# Design review: a minibinder for a gamma-glutamylcyclotransferase AIG2-like protein

The target is a bacterial gamma-glutamylcyclotransferase AIG2-like domain-containing protein, or possibly one domain of it.

Target sequence: MKLNLGENVWYFAYGSNMDTERMKERVGRLPDRIPGVLRNWRLEFNKAWENIPGAGFANIVPCPGDAVEGVLYLLLGEELRELDRYEGVPRHYKQRQVSVERRETGEVVAAVTYVASPDKVRHGLKPTREYIGYLLSGADCLSKEYVQHLQAVETLN

Starting binder sequence: GRDLAPLMQFVQEHISEPDPDRLVDQIERYLRRHGMLNRPSDAEFMRLLRRIARDHRAASGGSSPAADRALFQAIESAILQHFFLFA

Modelled complex:
Amino acid sequence: MKLNLGENVWYFAYGSNMDTERMKERVGRLPDRIPGVLRNWRLEFNKAWENIPGAGFANIVPCPGDAVEGVLYLLLGEELRELDRYEGVPRHYKQRQVSVERRETGEVVAAVTYVASPDKVRHGLKPTREYIGYLLSGADCLSKEYVQHLQAVETLN
Amino acid sequence: GRDLAPLMQFVQEHISEPDPDRLVDQIERYLRRHGMLNRPSDAEFMRLLRRIARDHRAASGGSSPAADRALFQAIESAILQHFFLFA
Repeated sequence: MKLNLGENVWYFAYGSNMDTERMKERVGRLPDRIPGVLRNWRLEFNKAWENIPGAGFANIVPCPGDAVEGVLYLLLGEELRELDRYEGVPRHYKQRQVSVERRETGEVVAAVTYVASPDKVRHGLKPTREYIGYLLSGADCLSKEYVQHLQAVETLN
Repeated sequence: GRDLAPLMQFVQEHISEPDPDRLVDQIERYLRRHGMLNRPSDAEFMRLLRRIARDHRAASGGSSPAADRALFQAIESAILQHFFLFA
């Protein structure tokens, strides 16, 4: 994606970056944040956590009819570039442009999200209990049904 | 945010330590000194680092430039995955 460092860009978080303290640490401030929905994608935990057998990080895959809930953060381009480092771009994740619906208004915005590099995707992985906790810390931006779904995800420990 | 470059530099400066337990003890002291061991998963992470170091040193029979590079890469991978908690 072409990145203009001084311009605003929407970033869609569906994983541990929904945790405000982690996001603050990474970009140096708490960006404006609002609930977002990415339609026709599904949340999975299929990105290899290579040093912990059986563990996976969050990822999203195209899936007609499904939706991923998360947080839209309004970042500066320079902040998104910094975030790339924390996401292990390009070896672990890659940027993807997506259309995200603001959950409270229905307005669709162009956003950037991170999708696992294909060679890091594996079957049969589960998040750790600690990791899923970071997703649950984003509950203020998630529907009650989505929170219940996350609470039901089987964890490795 | 949290910059892991100083940690990785510390690991690089100590990677030639042939005793895997001493190496990991040094890393642990660094992490404690910098307030980086404050999560429930940190104990398991430290056990993982010790297993990595012990396995590598057993396979190589000690320190060498090639053995140290391989061990550094394995430690770096574990550190990134533990602290960045991707996505």

Structures and binding changes are computed rather than measured, and reflect how a prediction model judges each variant's interface.

## 1. L85->N

The first candidate makes L85->N in the binder's C-terminal loop, and predicted binding is essentially unchanged. The starting design cannot be placed reliably on the target, and exchanging a hydrophobic side chain for a small amide does not alter that. There are no dependable contacts to compare, and the start remains the running best.

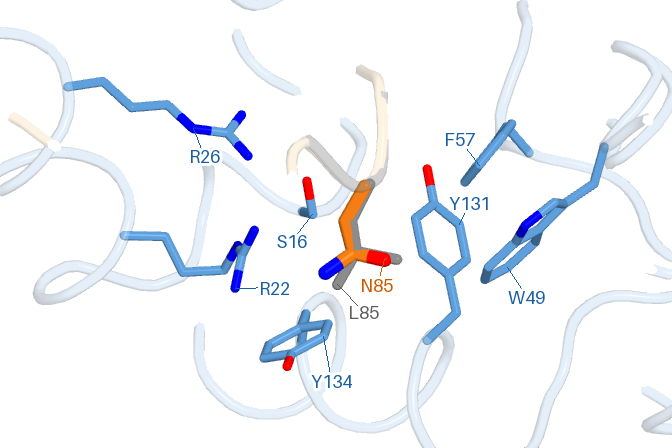
L85->N near target R22, R26, W49 and Y134, with the old side chain gray, the new one orange and target residues blue. In every panel, a dashed line is a polar contact in that particular model; a bond that most other predictions lack is treated as absent in the text.

## 2. Q81->E

With Q81->E in binder helix 4, predicted binding is improved. The binder now adopts a well-defined position, with E81 lying against target W49, E50, N51 and F57 and hydrogen bonding to the backbone of E50 and N51. A carboxylate is a good acceptor for backbone NH groups, which may be why it suits this target loop better than the similarly sized amide. The mutation is carried forward.

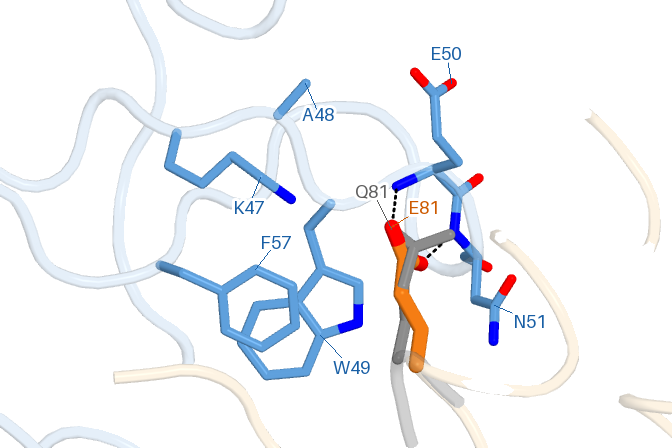
Q81->E beside target W49, E50, N51 and F57.

## 3. L85->P and A87->G

Combining L85->P and A87->G in the binder's terminal loop is expected to reduce affinity. Proline keeps leucine's contact with target R22 but exchanges W49 and Y134 for Y131. Glycine retains backbone hydrogen bonds to target S16 and E87, while losing alanine's packing against A58 and Y93. The missing methyl group is a plausible cost, although this candidate cannot separate the two mutations. The pair is set aside.

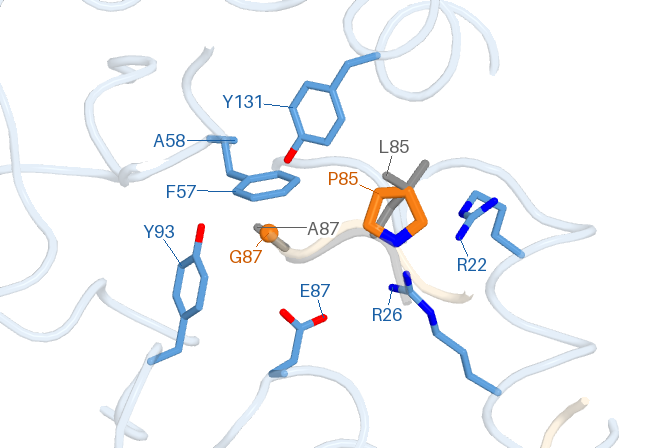
L85->P and A87->G among target R22, R26, A58, E87, Y93 and Y131.

## 4. E81->D

Shortening the helix 4 acid through E81->D reduces predicted binding. Aspartate still bonds to the backbone of target E50 and N51 and adds a hydrogen bond to N51, but its packing shrinks to W49 alone. Elsewhere, binder R39 and S41 gain contacts with target E130, while binder Q73, E76 and S77 lose contacts with target R91 or H92. The binder may be shifting to compensate for the shorter reach. E81 stays.

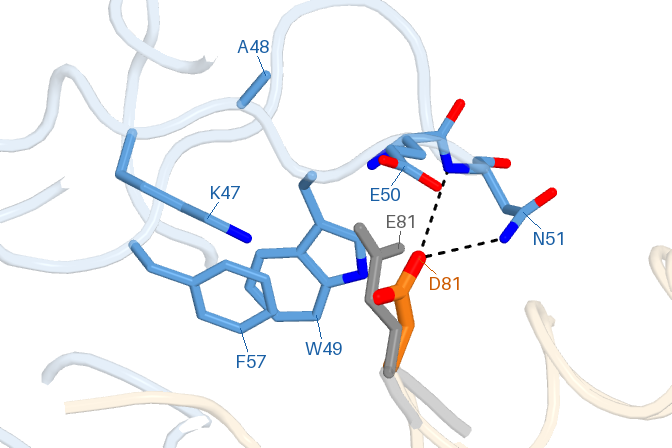
E81->D with target W49, E50, N51 and F57.

## 5. E81->G

E81->G removes the same side chain altogether, and predicted binding is reduced. Glycine only grazes target W49 and F57, and the hydrogen bonds to E50 and N51 disappear. Binder Q73, S77 and A78 also lose contacts with target R91, H92 and N51, respectively, which suggests that glutamate helps seat this whole stretch of helix. The running best is retained.

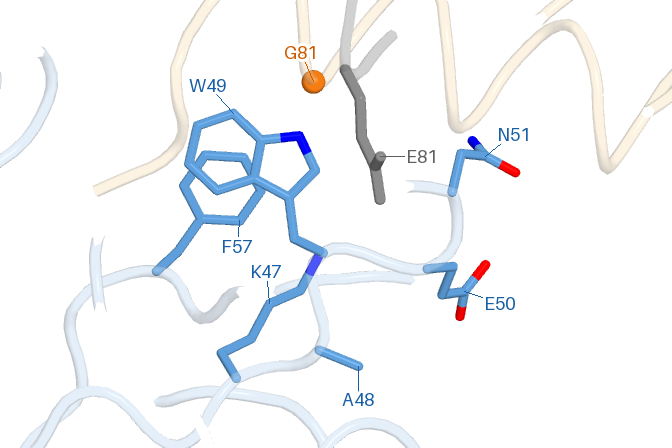
E81->G next to target residues K47 through N51 and F57.

## 6. S77->R and A78->Y

This candidate pairs S77->R with A78->Y in helix 4 and is expected to reduce affinity sharply. In the running best, binder S77 hydrogen bonds to target R91 and H92, and the backbone of binder A78 bonds to target N51. The variant has no reliable placement. Crowding by the large side chains, or repulsion between the new arginine and target R91, could be responsible. Neither mutation is kept.

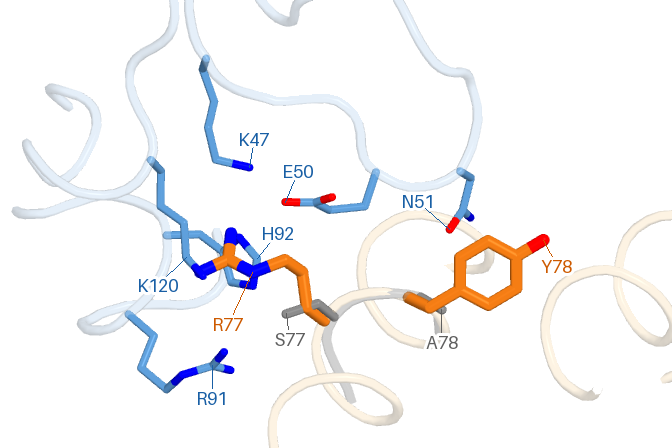
S77->R and A78->Y laid onto the earlier design's pose, near target N51, R91 and H92.

## 7. A78->T

A78->T, also in helix 4, leaves predicted binding about the same. Both residues hydrogen bond to target N51 through their backbone, an interaction that needs no particular side chain. Threonine's modest extra bulk appears tolerated but adds no contact, so the running best keeps A78.

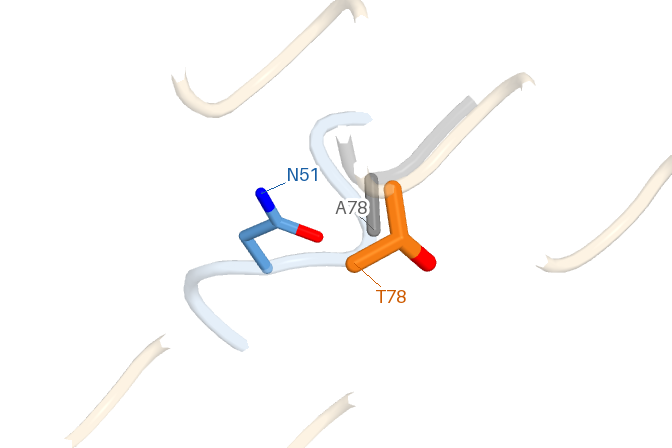
A78->T beside target N51.

## 8. D3->N and Q73->L

With D3->N in the binder's N-terminal loop and Q73->L in helix 4, predicted binding is effectively unchanged. The salt bridge from binder D3 to target R85 becomes a hydrogen bond, and leucine rests against target R91 as glutamine does. Both positions keep their partners, which may explain the neutral result, though opposing effects could also cancel. Neither is carried forward.

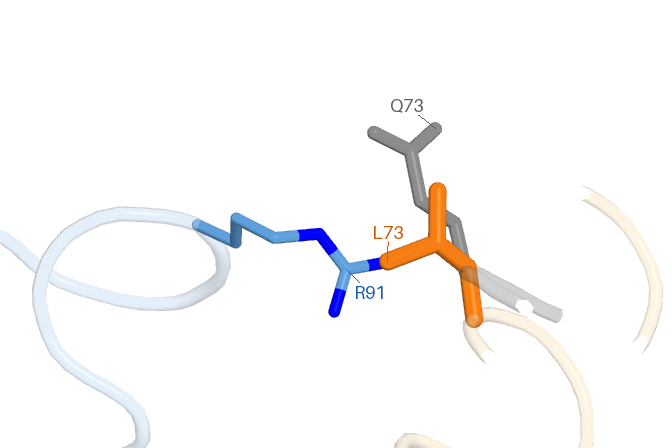
Q73->L alongside target R91.

## 9. E76->Y and E81->Y

Placing two tyrosines in helix 4, through E76->Y and E81->Y, greatly reduces predicted binding. The running best uses E76 for a salt bridge to target R91 and E81 for bonds to the backbone of target E50 and N51. With both carboxylates replaced by bulky rings, no dependable binding arrangement emerges. Each mutation's share of the loss is unknown, and both glutamates stay.

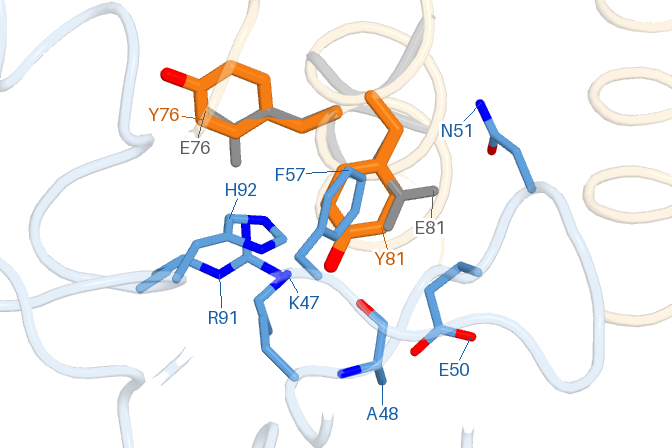
E76->Y and E81->Y superimposed on the earlier design's pose, with target E50, N51, F57 and R91.

## 10. E81->N

The single helix 4 mutation E81->N is expected to reduce affinity severely. Glutamate's hold on the target loop around W49 gives way to an uncertain placement of the whole binder. Asparagine lacks both the charge and the reach of glutamate, which probably contributes. Glycine lacks them too and fares less badly, however, and the contacts do not explain that difference. E81 is retained.

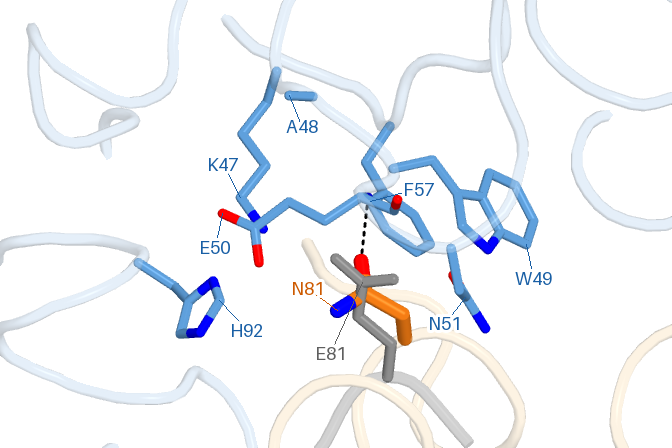
E81->N near target W49, E50, N51, F57 and H92.

## 11. S64->G and Q73->D

S64->G in a binder loop comes together with Q73->D in helix 4, and predicted binding is greatly improved. Locally, little changes: position 64 has no persistent target contact in either form, and position 73 still lies against target R91. Farther away, binder L4 gains packing with target R85 and Y86, and binder L80 meets target Y86 as binder F86 leaves it.

Aspartate may complement the positive charge of R91, and glycine may let the binder settle differently, but neither effect is isolated. Both mutations enter the running best.

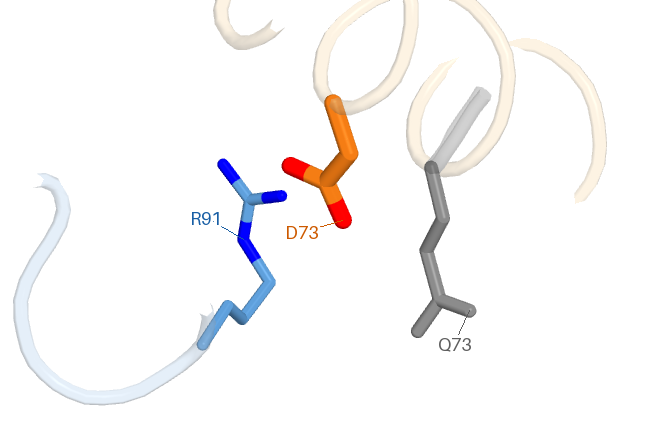
Q73->D next to target R91.

## 12. S77->D and A87->G

Together, S77->D in helix 4 and A87->G at the binder's C-terminus cause a large drop in predicted binding. Aspartate looks well matched, forming salt bridges with target R91 and K120 and keeping a hydrogen bond to H92. Yet binder E76 loses its own bridge to R91, and binder L4 leaves target R85 and Y86. Glycine gives up packing with target A58 and Y93, plus backbone bonds to G15 and N17. Competition between the acids or a loosened terminus could underlie the loss, and the pair is dropped.

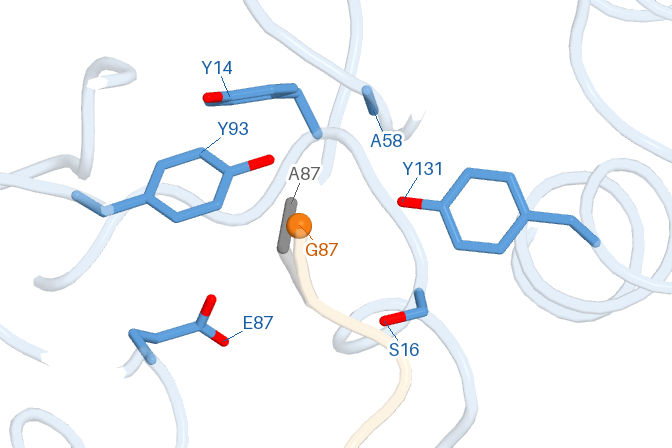
A87->G among target S16, A58, E87 and Y93.

## 13. L80->W

Enlarging a helix 4 side chain with L80->W strongly reduces predicted binding. Leucine packs against target Y86, whereas tryptophan hydrogen bonds to the backbone of target R85. Binder R2 and D3 gain polar contacts with this patch, but binder L4 loses its packing there and S77 loses its bond to target H92. The indole seems too large to preserve the fit, so L80 stays.

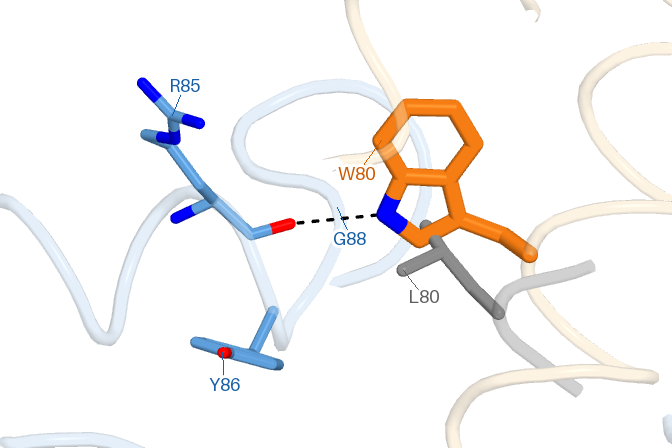
L80->W beside target R85, Y86 and G88.

## 14. A87->Q

At the binder's last residue, A87->Q is expected to weaken affinity greatly. Glutamine reaches new hydrogen-bond partners in target Y14 and the Y114 backbone, but alanine's backbone bonds to target G15, S16 and N17 are gone, as is its contact with A58. Binder L4 and L80 also leave target Y86. Accommodating the longer side chain probably pulls the terminal backbone out of place. The running best keeps alanine.

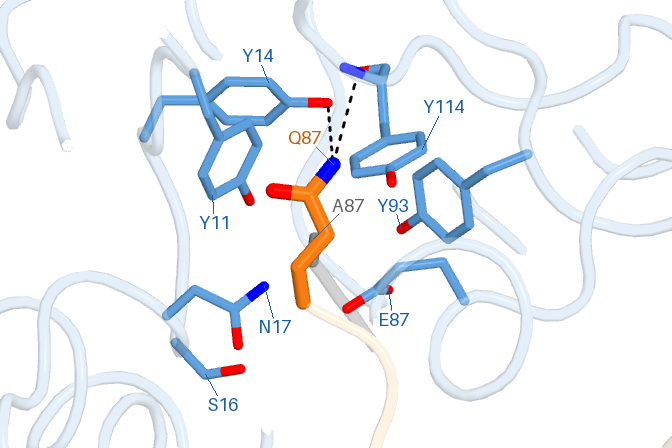
A87->Q surrounded by target Y14, S16, N17, E87, Y93 and Y114.

## 15. F83->W

F83->W, at the end of helix 4, reduces predicted binding. Phenylalanine only brushes target R22, and tryptophan finds no lasting partner, so the effect is probably indirect. As with L80->W, binder R2 and D3 gain polar contacts at target Y86 and R85 while packing from binder positions 4 and 80 is lost. The mutation is not adopted.

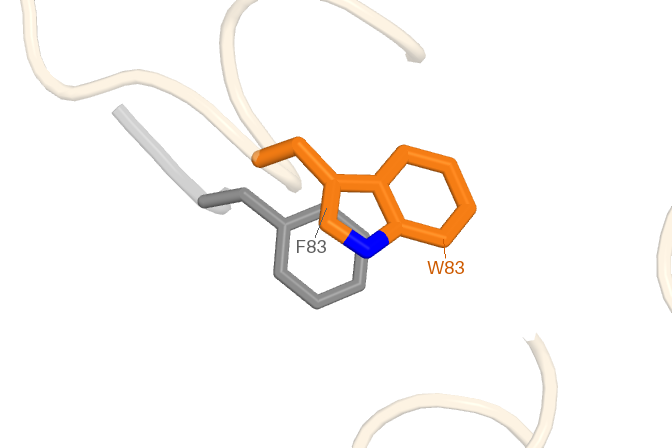
F83->W, with no target residue near enough to be drawn.

## 16. L85->P

Made alone in the binder's terminal loop, L85->P is expected to enhance affinity. Proline preserves the backbone hydrogen bonds to target S16 and R26 and the packing with Y131 and Y134, while giving up R22, W49 and F57. Binder F84 loses a backbone bond to target R22 but gains packing with E25. Binder R2 forms a salt bridge to that same glutamate, and the L4 backbone bonds to target Y86.

Proline's restricted backbone may hold the loop in a suitable shape. The result also points to A87->G as the liability in candidate 3, although the background differs. P85 joins the running best.

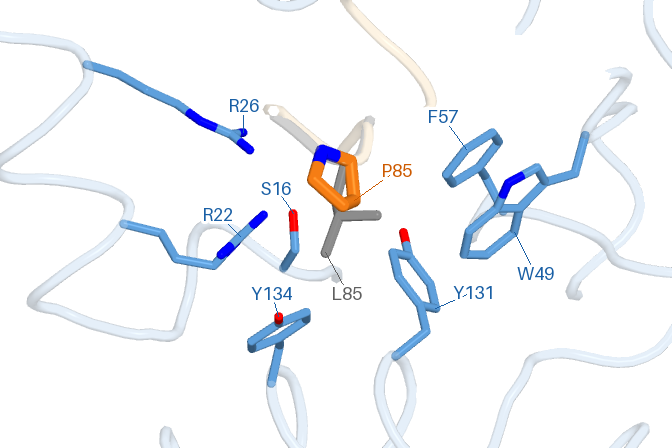
L85->P with target S16, R22, R26, Y131 and Y134.

## 17. F84->W

With F84->W in the same loop, predicted binding is reduced. Phenylalanine touches both target E25 and Y86 while its backbone hydrogen bonds to target R26. Tryptophan retains only Y86, suggesting that the larger ring displaces this part of the loop. F84 is kept.

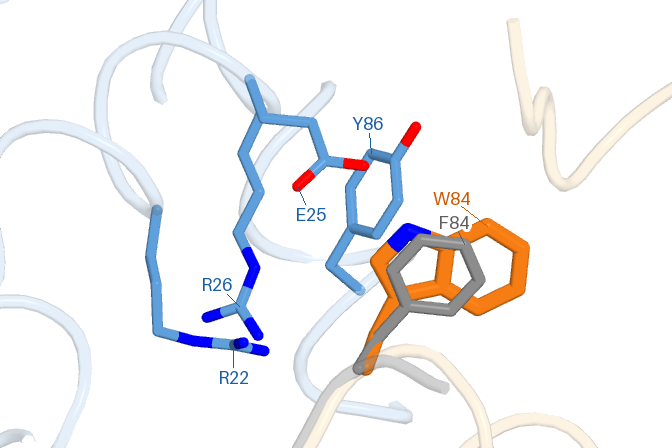
F84->W near target R22, E25, R26 and Y86.

## 18. A87->G

On its own, the terminal mutation A87->G sharply reduces predicted binding. Glycine keeps backbone bonds to target G15 and E87 and adds one to S16, but loses the packing against Y14, A58 and Y93. Binder L4 and L80 also lose contacts around target R85 and Y86. This candidate isolates alanine's methyl group, which likely fills a small pocket and steadies the terminus. A87 stays.

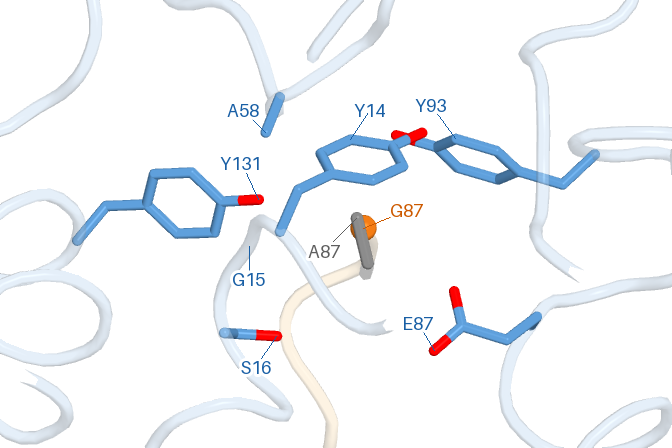
A87->G amid target Y14, G15, S16, A58, E87 and Y93.

## The overall best and what the target wants

Candidate 16 is the overall best. It carries S64->G, Q73->D, Q81->E and L85->P, and has a confidently modelled interface with predicted binding greatly improved over the start.

Final binder sequence: GRDLAPLMQFVQEHISEPDPDRLVDQIERYLRRHGMLNRPSDAEFMRLLRRIARDHRAASGGSGPAADRALFDAIESAILEHFFPFA

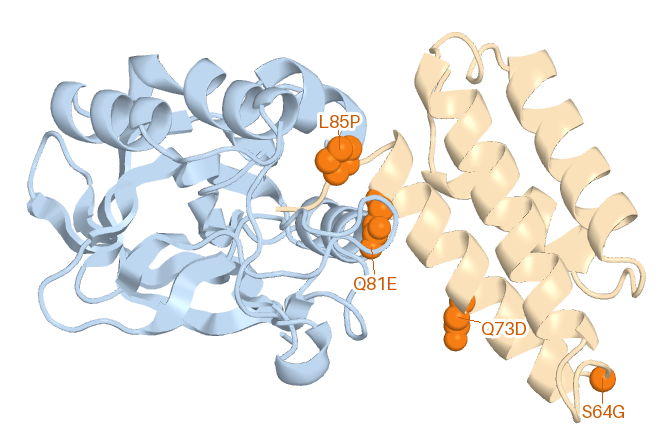
The whole final complex, with the target pale blue, the binder pale orange and side chains that differ from the start as orange spheres.

The predictions favor an interface carried by binder helix 4 and the terminal loop. Position 81 does best with glutamate, which both bonds to the backbone of target E50 and N51 and packs against W49 and F57. Facing target R91 and H92, the favored set is acidic D73 and E76 with small, polar S77, though the benefit of D73 is seen only alongside G64.

In the binder's terminal loop, the predictions prefer phenylalanine at 84, proline at 85 against target Y131 and Y134, and alanine at 87 against target Y14, A58 and Y93. Binder F86, never varied, packs against target residues including F57, H92 and Y93. Hydrophobic contact from binder L4 and L80 to target Y86 also appears worth preserving, since several candidates with weaker predicted binding lose it.

The changes to avoid are shortening or neutralizing binder E81, placing glycine or glutamine at 87, introducing tryptophan at 80, 83 or 84, and pairing bulky residues at 77 and 78. Against this target, the predictions tend to favor a close side-chain fit and a well-seated backbone over extra polar contacts gained at their expense.